The target is the archaeal regulatory protein ArsR, or possibly one domain of it. The site is a mostly helical surface, and the binder is a nanobody (VHH).

Target sequence: MENASLDKIVRILTDNYAIKILAATNKEEKSAIQLSQELEVPIAACYRRLHMLEKAGLIDAYEKITPKGKKMRYYMSKIKRAHIKIEDNTLIVELLFSNGNKKKYNGKIVAG

Starting nanobody: EVQLVESGGGLVQAGGSLRLSCVASGITLKDQALAWYRQPPGNERDWVATIFKDDTDYADSVKGRFTVSRDNAKNTLYLQMNSLEPEDTATYYCWDYHANIWGQGTLVTVSS

In silico complex, binder last:
Amino acid sequence: MENASLDKIVRILTDNYAIKILAATNKEEKSAIQLSQELEVPIAACYRRLHMLEKAGLIDAYEKITPKGKKMRYYMSKIKRAHIKIEDNTLIVELLFSNGNKKKYNGKIVAG
Amino acid sequence: EVQLVESGGGLVQAGGSLRLSCVASGITLKDQALAWYRQPPGNERDWVATIFKDDTDYADSVKGRFTVSRDNAKNTLYLQMNSLEPEDTATYYCWDYHANIWGQGTLVTVSS
Repeated sequence: MENASLDKIVRILTDNYAIKILAATNKEEKSAIQLSQELEVPIAACYRRLHMLEKAGLIDAYEKITPKGKKMRYYMSKIKRAHIKIEDNTLIVELLFSNGNKKKYNGKIVAG
Repeated sequence: EVQLVESGGGLVQAGGSLRLSCVASGITLKDQALAWYRQPPGNERDWVATIFKDDTDYADSVKGRFTVSRDNAKNTLYLQMNSLEPEDTATYYCWDYHANIWGQGTLVTVSS
């Protein structure tokens, strides 16, 4: 994973709404409407974060049929654990995925 | 077949206005969460605005200048763009969060 990917992952993991969504979908899949209501996140902001998380590969989306026969999208976090660390002049992000896979991102911090 | 078709792009002078349209077929937009994205030349697709029912959210760079809206009778999503700047030059795409589909895009060029 390149330094550009490090910047993207850090931005996501420090976004207050994205973190709430990941935490709320860690053990139970939820729809955008459920997330908005339960987390008190504006619904438009919730949809944008879900799209961002899905594009980044941090959340899975599933289609289910509601009791009225409509298709509805539900989301489940792919992340079991995330650590962000600063050691010396290096920023480190470590992800453990629910399937057991691990990813590590690191990059030098340039004083600016 | 589900389609989103953008239109309304063109060449406009800085300070000018344009209204973009995104007409949907094969789905009804009334209950969809929808967005506008844009792709400046040589860059990634950037989020612009999201709408679900009466709830809207905007990128900081367009707040106060752009307005997203919907006409359910015409099954159309709109983006009213005022006080255009050369930095707004991009191909604009509509996005349906539920159907997970993009339109083909419409080019906006803002000259100084």

Numbering runs sequentially along each chain and follows no antibody scheme. At the start, target Tyr47 is surrounded by binder Ala33 (CDR1), Phe52 (CDR2), Tyr97 and His98 (both CDR3). Binder Thr50 and Asp55 meet the target around Ile43 and Ala44, Trp47 rests on target Arg48, and Tyr37 and Trp95 lie against target His51.

All structures and outcomes here are computer predictions, with nothing measured. Each round modifies the best design so far, which I call the reference.

## Round 1: A33R

With A33R in CDR1, the modelled interface deteriorates sharply. Binder Ala33 sits against target Tyr47, whereas the arginine variant cannot be placed reliably. The likely reason is that a long, charged side chain does not fit where a methyl group did.

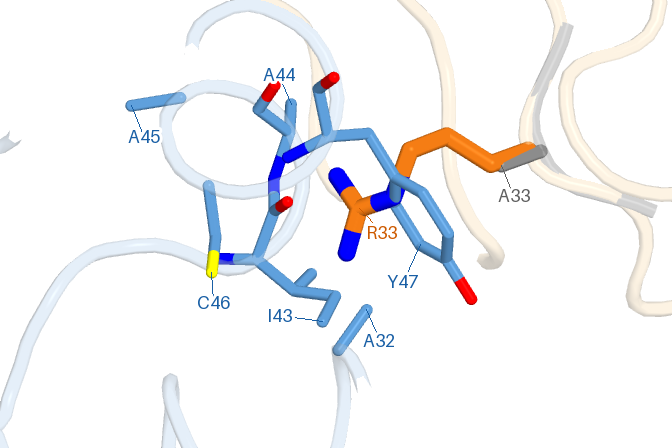
A33R laid onto the reference pose, with the old side chain gray, the new one orange and target residues, including Ala44 and Tyr47, blue. Here and below, any dashes link polar atoms that lie close in one sampled model; only those that persist from model to model count as bonds in the text.

## Round 2: D31S and H98Y

Pairing D31S in CDR1 with H98Y in CDR3 makes the modelled interface deteriorate badly. Binder position 31 has no consistent contact before or after, and Tyr98 touches and hydrogen-bonds to target Tyr47 just as His98 does. The contacts do not explain the loss.

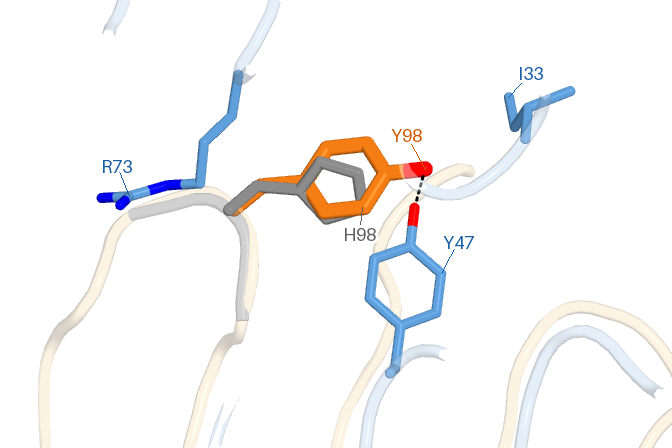
H98Y with target Ile33, Tyr47 and Arg73.

## Round 3: A33N and T50D

A33N comes with T50D, and the modelled interface deteriorates severely. In the reference, binder Ala33 touches target Tyr47 and Thr50 touches target Ala44; the variant has no dependable pose. Both replacements are more polar and may be costly to bury, but this round cannot separate them.

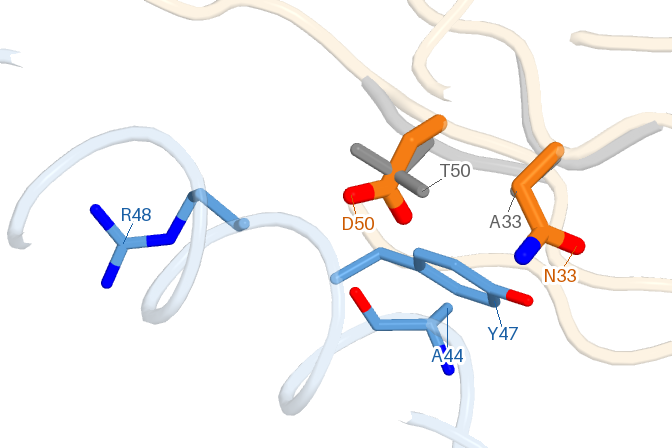
T50D and A33N overlaid on the reference pose, near target Ala44, Tyr47 and Arg48.

## Round 4: F52Y

F52Y in CDR2 leaves the modelled interface essentially unchanged, so it is not adopted. Either ring lies against target Ile43 and Tyr47. The added hydroxyl seems to be tolerated without finding a useful partner.

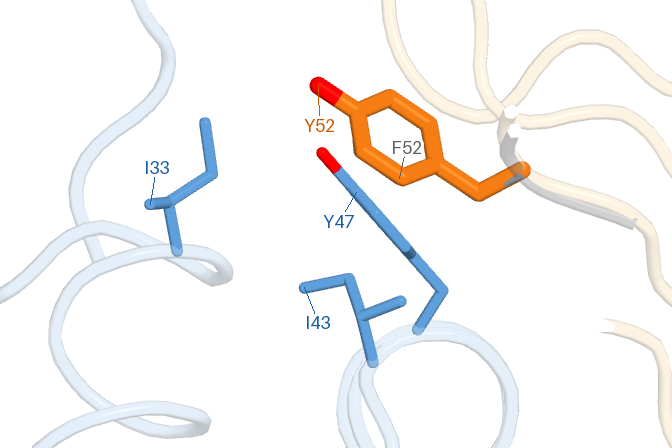
F52Y beside target Ile33, Ile43 and Tyr47.

## Round 5: A33V and F52D

The modelled interface deteriorates steeply under A33V plus F52D. Both original residues touch target Tyr47, Phe52 also reaches Ile43, and no convincing pose survives their replacement. Valine's branching could crowd the site, aspartate could be a poor partner for a hydrophobic patch, or both.

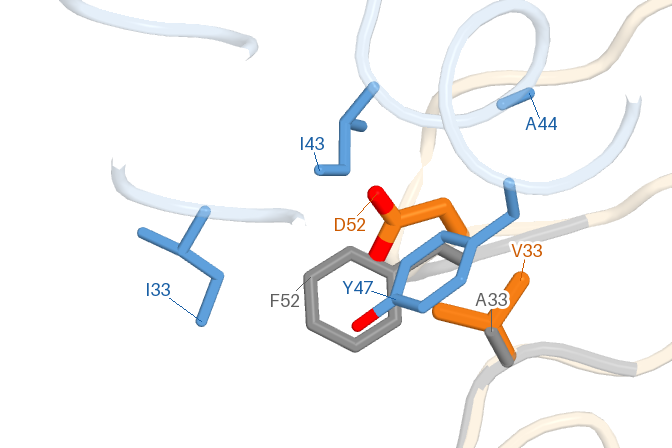
F52D and A33V superimposed on the reference pose, with target Ile43, Ala44 and Tyr47.

## Round 6: T50I and F52H

T50I and F52H go into CDR2 together, and the modelled interface deteriorates heavily. The original pair covers target Ala44, Ile43 and Tyr47, but the variant's placement is too uncertain to assign contacts. Extra bulk at 50 and a more polar ring at 52 are both plausible causes.

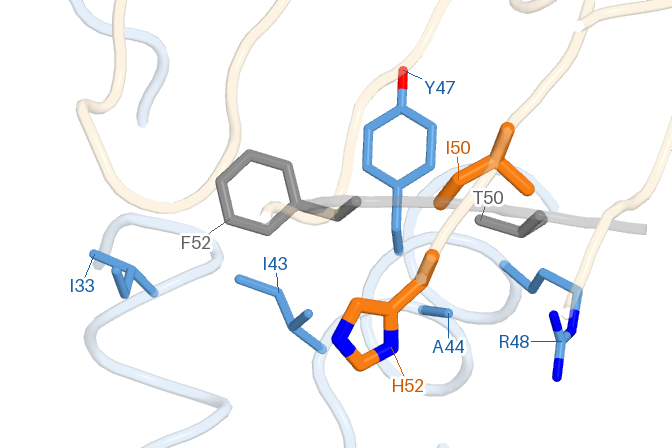
T50I and F52H with target Ile43, Ala44, Tyr47 and Arg48.

## Round 7: T50D

With T50D alone, the modelled interface deteriorates sharply. The pose that holds binder Thr50 against target Ala44 is no longer reliably found, so this change does damage even without the A33N of round 3. Burying a carboxylate beside a methyl group probably costs hydration with little in return.

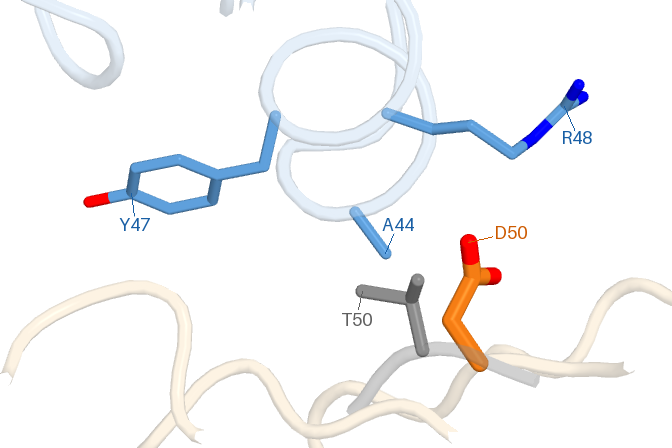
T50D near target Ala44, Tyr47 and Arg48.

## Round 8: D55E and T56I

When CDR2 takes D55E and T56I, the modelled interface deteriorates. Binder Glu55 keeps aspartate's hydrogen bonds to the backbone of target Ile43 and Ala44 and adds contact with Pro42. Binder Thr56 only grazes Ala44, and Ile56 has no lasting contact. The longer reach at 55 brings no net benefit in this pair.

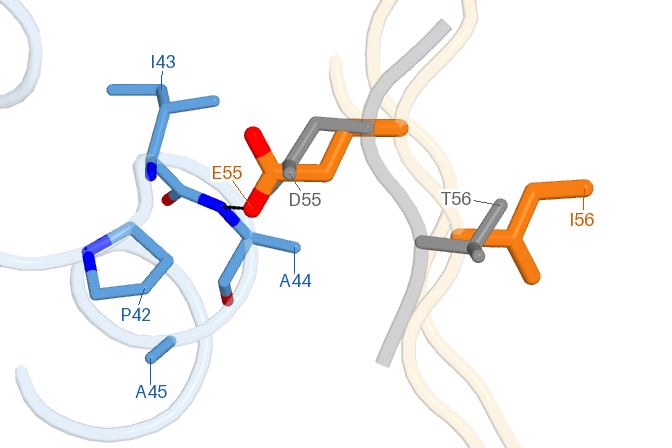
D55E and T56I alongside target Pro42, Ile43, Ala44 and Ala45.

## Round 9: F52I and N100H

Combining F52I with N100H in CDR3 causes the modelled interface to deteriorate. Binder Ile52 still touches target Ile43 and Tyr47 and picks up Ala44. His100 rests on target Arg73 and hydrogen-bonds to it, where Asn100 hardly reaches. These gains do not explain the outcome; losing the aromatic ring may outweigh them.

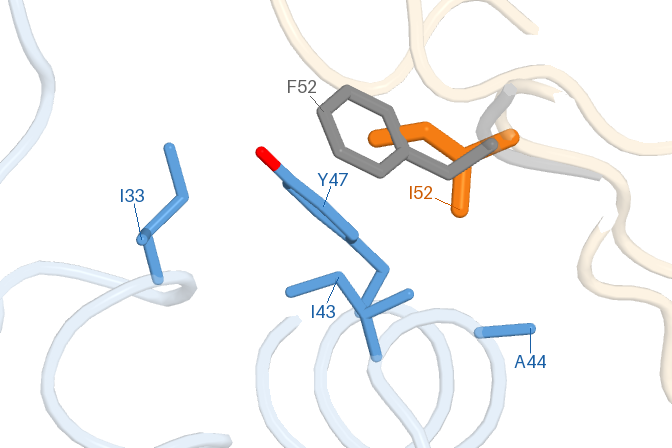
F52I among target Ile33, Ile43, Ala44 and Tyr47.

## Round 10: D55E

On its own, D55E makes the modelled interface deteriorate. The hydrogen bonds to the backbone of target Ile43 and Ala44 persist, although packing is now limited to Ile43. Together with round 8, this suggests that the longer side chain fits less comfortably when making the same bonds.

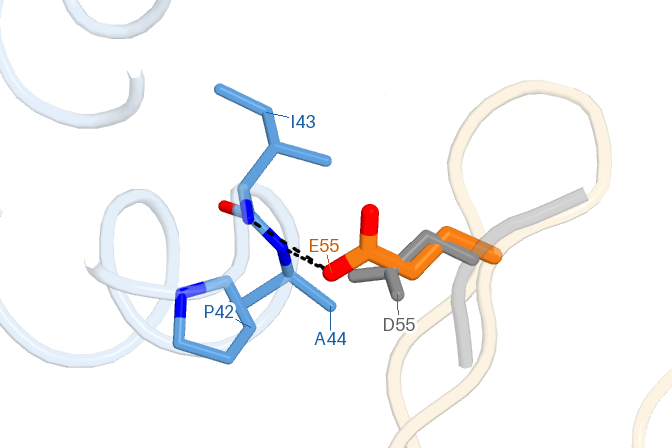
D55E next to target Pro42, Ile43 and Ala44.

## Round 11: N100R

With N100R the modelled interface improves, and this variant becomes the reference. Binder Asn100 merely brushes target Arg73, while Arg100 lies against it and forms a salt bridge with target Glu54. The backbones of binder Tyr97 and His98 also gain hydrogen bonds to Arg73. These additions apparently outweigh having two positive charges close together.

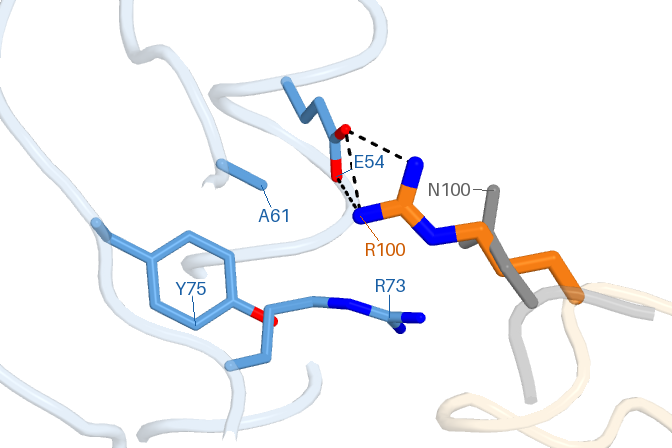
N100R with target Glu54, Ala61, Arg73 and Tyr75.

## Round 12: T50A and F52L

T50A is paired with F52L, and the modelled interface deteriorates greatly. The reference residues cover target Ile43, Ala44 and Tyr47, while the variant settles into no trustworthy pose. Both replacements are nonpolar but smaller, which suggests that this patch needs the right shape as well as hydrophobicity.

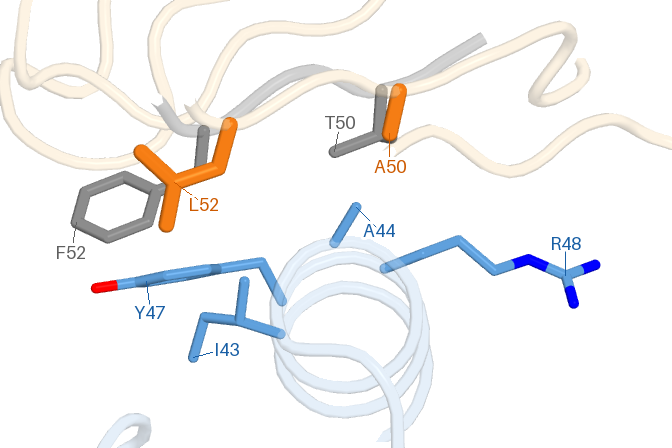
F52L and T50A near target Ile43, Ala44, Tyr47 and Arg48.

## Round 13: D55S and D57E

The modelled interface improves with D55S and D57E in CDR2, and both join Arg100 in the reference. Binder Ser55 keeps the hydrogen bond to the backbone of target Ala44 but gives up aspartate's contact with Ile43. Glu57 retains the salt bridge to target Arg49, and its packing shifts from Ala44 to Ala45. The longer acid may reach Arg49 more comfortably, though neither change can be credited alone.

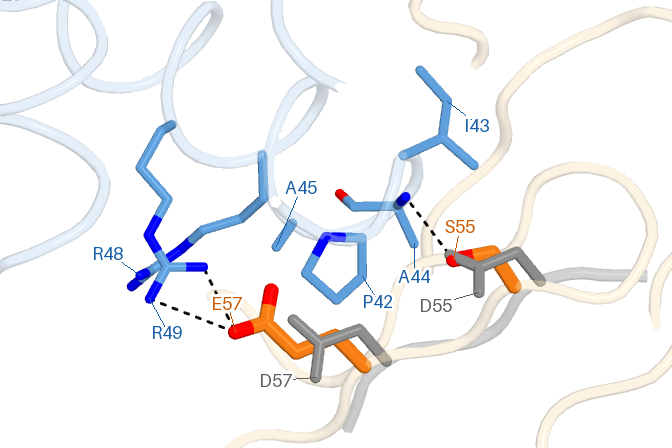
D57E and D55S with target Ile43, Ala44, Ala45 and Arg49.

## Round 14: W95L

After W95L in CDR3, the modelled interface holds about level, and the reference keeps Trp95. Leucine touches target His51 as tryptophan does, although binder Arg100 loses its packing against target Arg73. The large indole ring appears dispensable here.

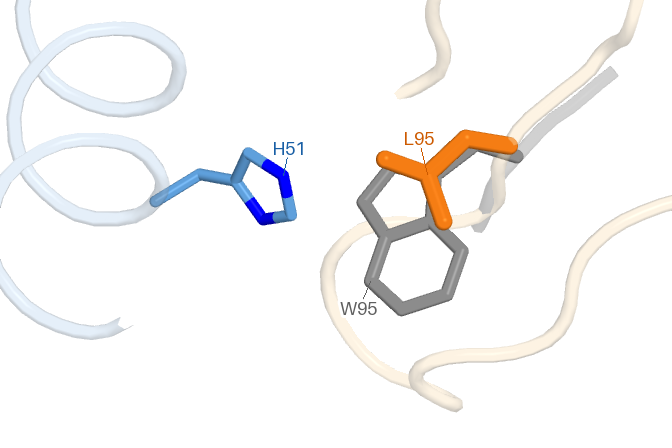
W95L beside target His51.

## Round 15: S55W and H98E

S55W and H98E together make the modelled interface deteriorate. Binder Trp55 spreads over target Pro42, Ala44 and Ala45 but lacks serine's hydrogen bond. Glu98 gains a hydrogen bond to target Tyr47 and loses the backbone bond to Arg73.

Other contacts shift too. Binder Ala33 now touches target Ala44, Tyr37 touches His51, and the backbone of binder Arg45 bonds to target Lys55. Meanwhile, binder Thr50, Phe52 and Glu57 lose their packing against Ala44, Tyr47 and Ala45, respectively. The nanobody seems to reseat at the expense of CDR2.

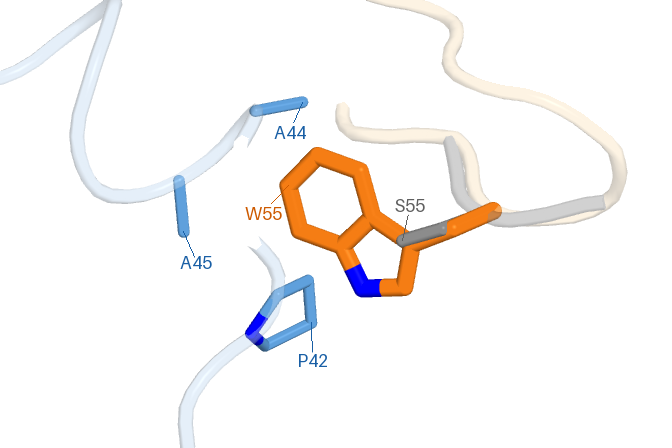
S55W with the earlier binder laid onto the new pose, near target Pro42, Ala44 and Ala45.

## Round 16: F52Y

Tried on the current reference, F52Y leaves the modelled interface much the same and is not kept. The ring still meets target Ile43 and Tyr47. As in round 4, the hydroxyl appears to matter little.

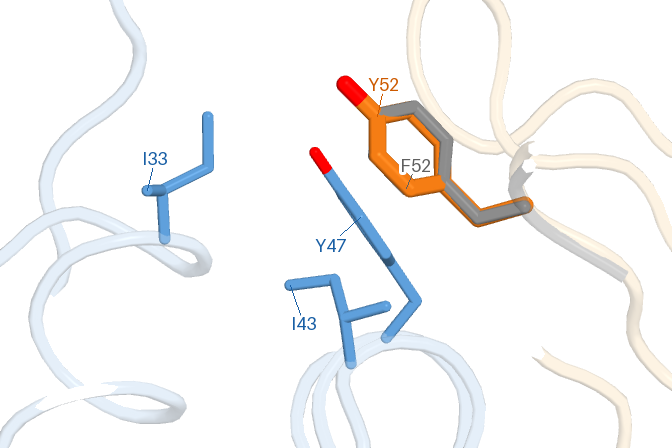
F52Y with target Ile33, Ile43 and Tyr47.

## Round 17: Y97R

Y97R in CDR3 makes the modelled interface deteriorate drastically. Binder Tyr97 lies across target Tyr47, Arg48 and His51, with its backbone bonded to Arg73; the variant has no reliable placement. Arginine probably fails both by removing a broad ring and by bringing positive charge near Arg48.

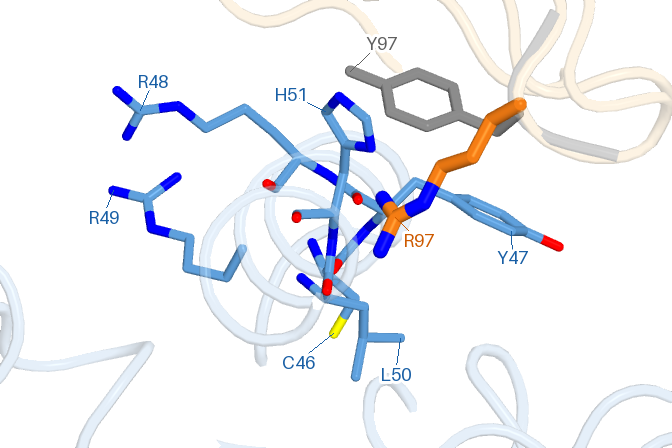
Y97R laid onto the reference pose, among target Tyr47, Arg48, Arg49 and His51.

## Round 18: E57N

With E57N, the modelled interface deteriorates sharply. Binder Glu57 touches target Ala45 and pairs with Arg49, whereas the asparagine variant yields no clear pose. Aspartate and glutamate both form that salt bridge, so the missing negative charge is the likeliest cause.

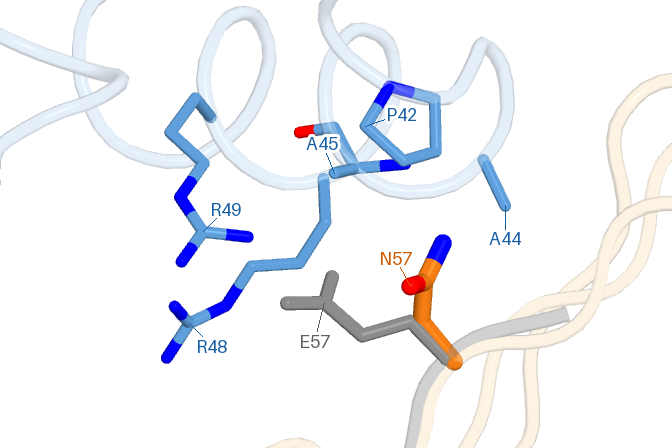
E57N overlaid on the reference pose, with target Ala44, Ala45, Arg48 and Arg49.

## The resulting design

The best design comes from round 13 and carries D55S, D57E and N100R. Its modelled interface is greatly improved over the start and is predicted with confidence. It also includes a salt bridge from binder framework Glu44 to target Lys8.

Final nanobody: EVQLVESGGGLVQAGGSLRLSCVASGITLKDQALAWYRQPPGNERDWVATIFKDSTEYADSVKGRFTVSRDNAKNTLYLQMNSLEPEDTATYYCWDYHARIWGQGTLVTVSS

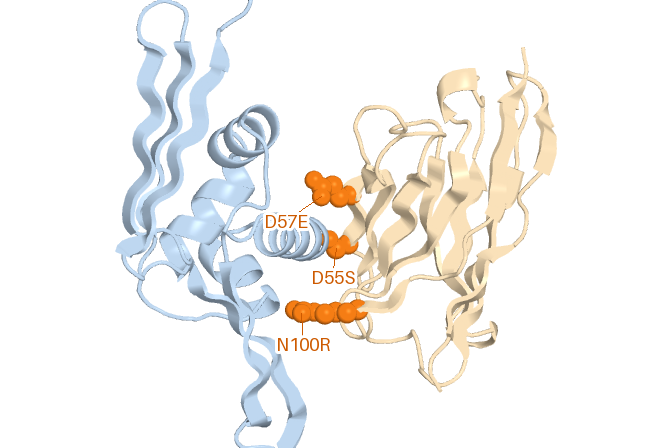
The final complex, with the target pale blue, the binder pale orange and the side chains changed by D55S, D57E and N100R as orange spheres.

## What this target wants

The predictions favor a close fit around target Tyr47 and its helical neighbors. On the binder, that means a small Ala33, Thr50, phenylalanine or tyrosine at 52, Tyr97 and His98, although His98 is only varied in pairs. Position 95 accepts either tryptophan or leucine against target His51.

Around that core, they favor complementary charges: an acid at binder 57 for target Arg49, and arginine at binder 100 for target Glu54. Position 55 seems best served by a short side chain that can hydrogen-bond to the target backbone at Ala44.

They disfavor arginine at binder 33 or 97, aspartate at 50, glutamate at 55 and asparagine at 57. Every variant with something other than phenylalanine or tyrosine at 52 also fares worse, though always alongside a second change.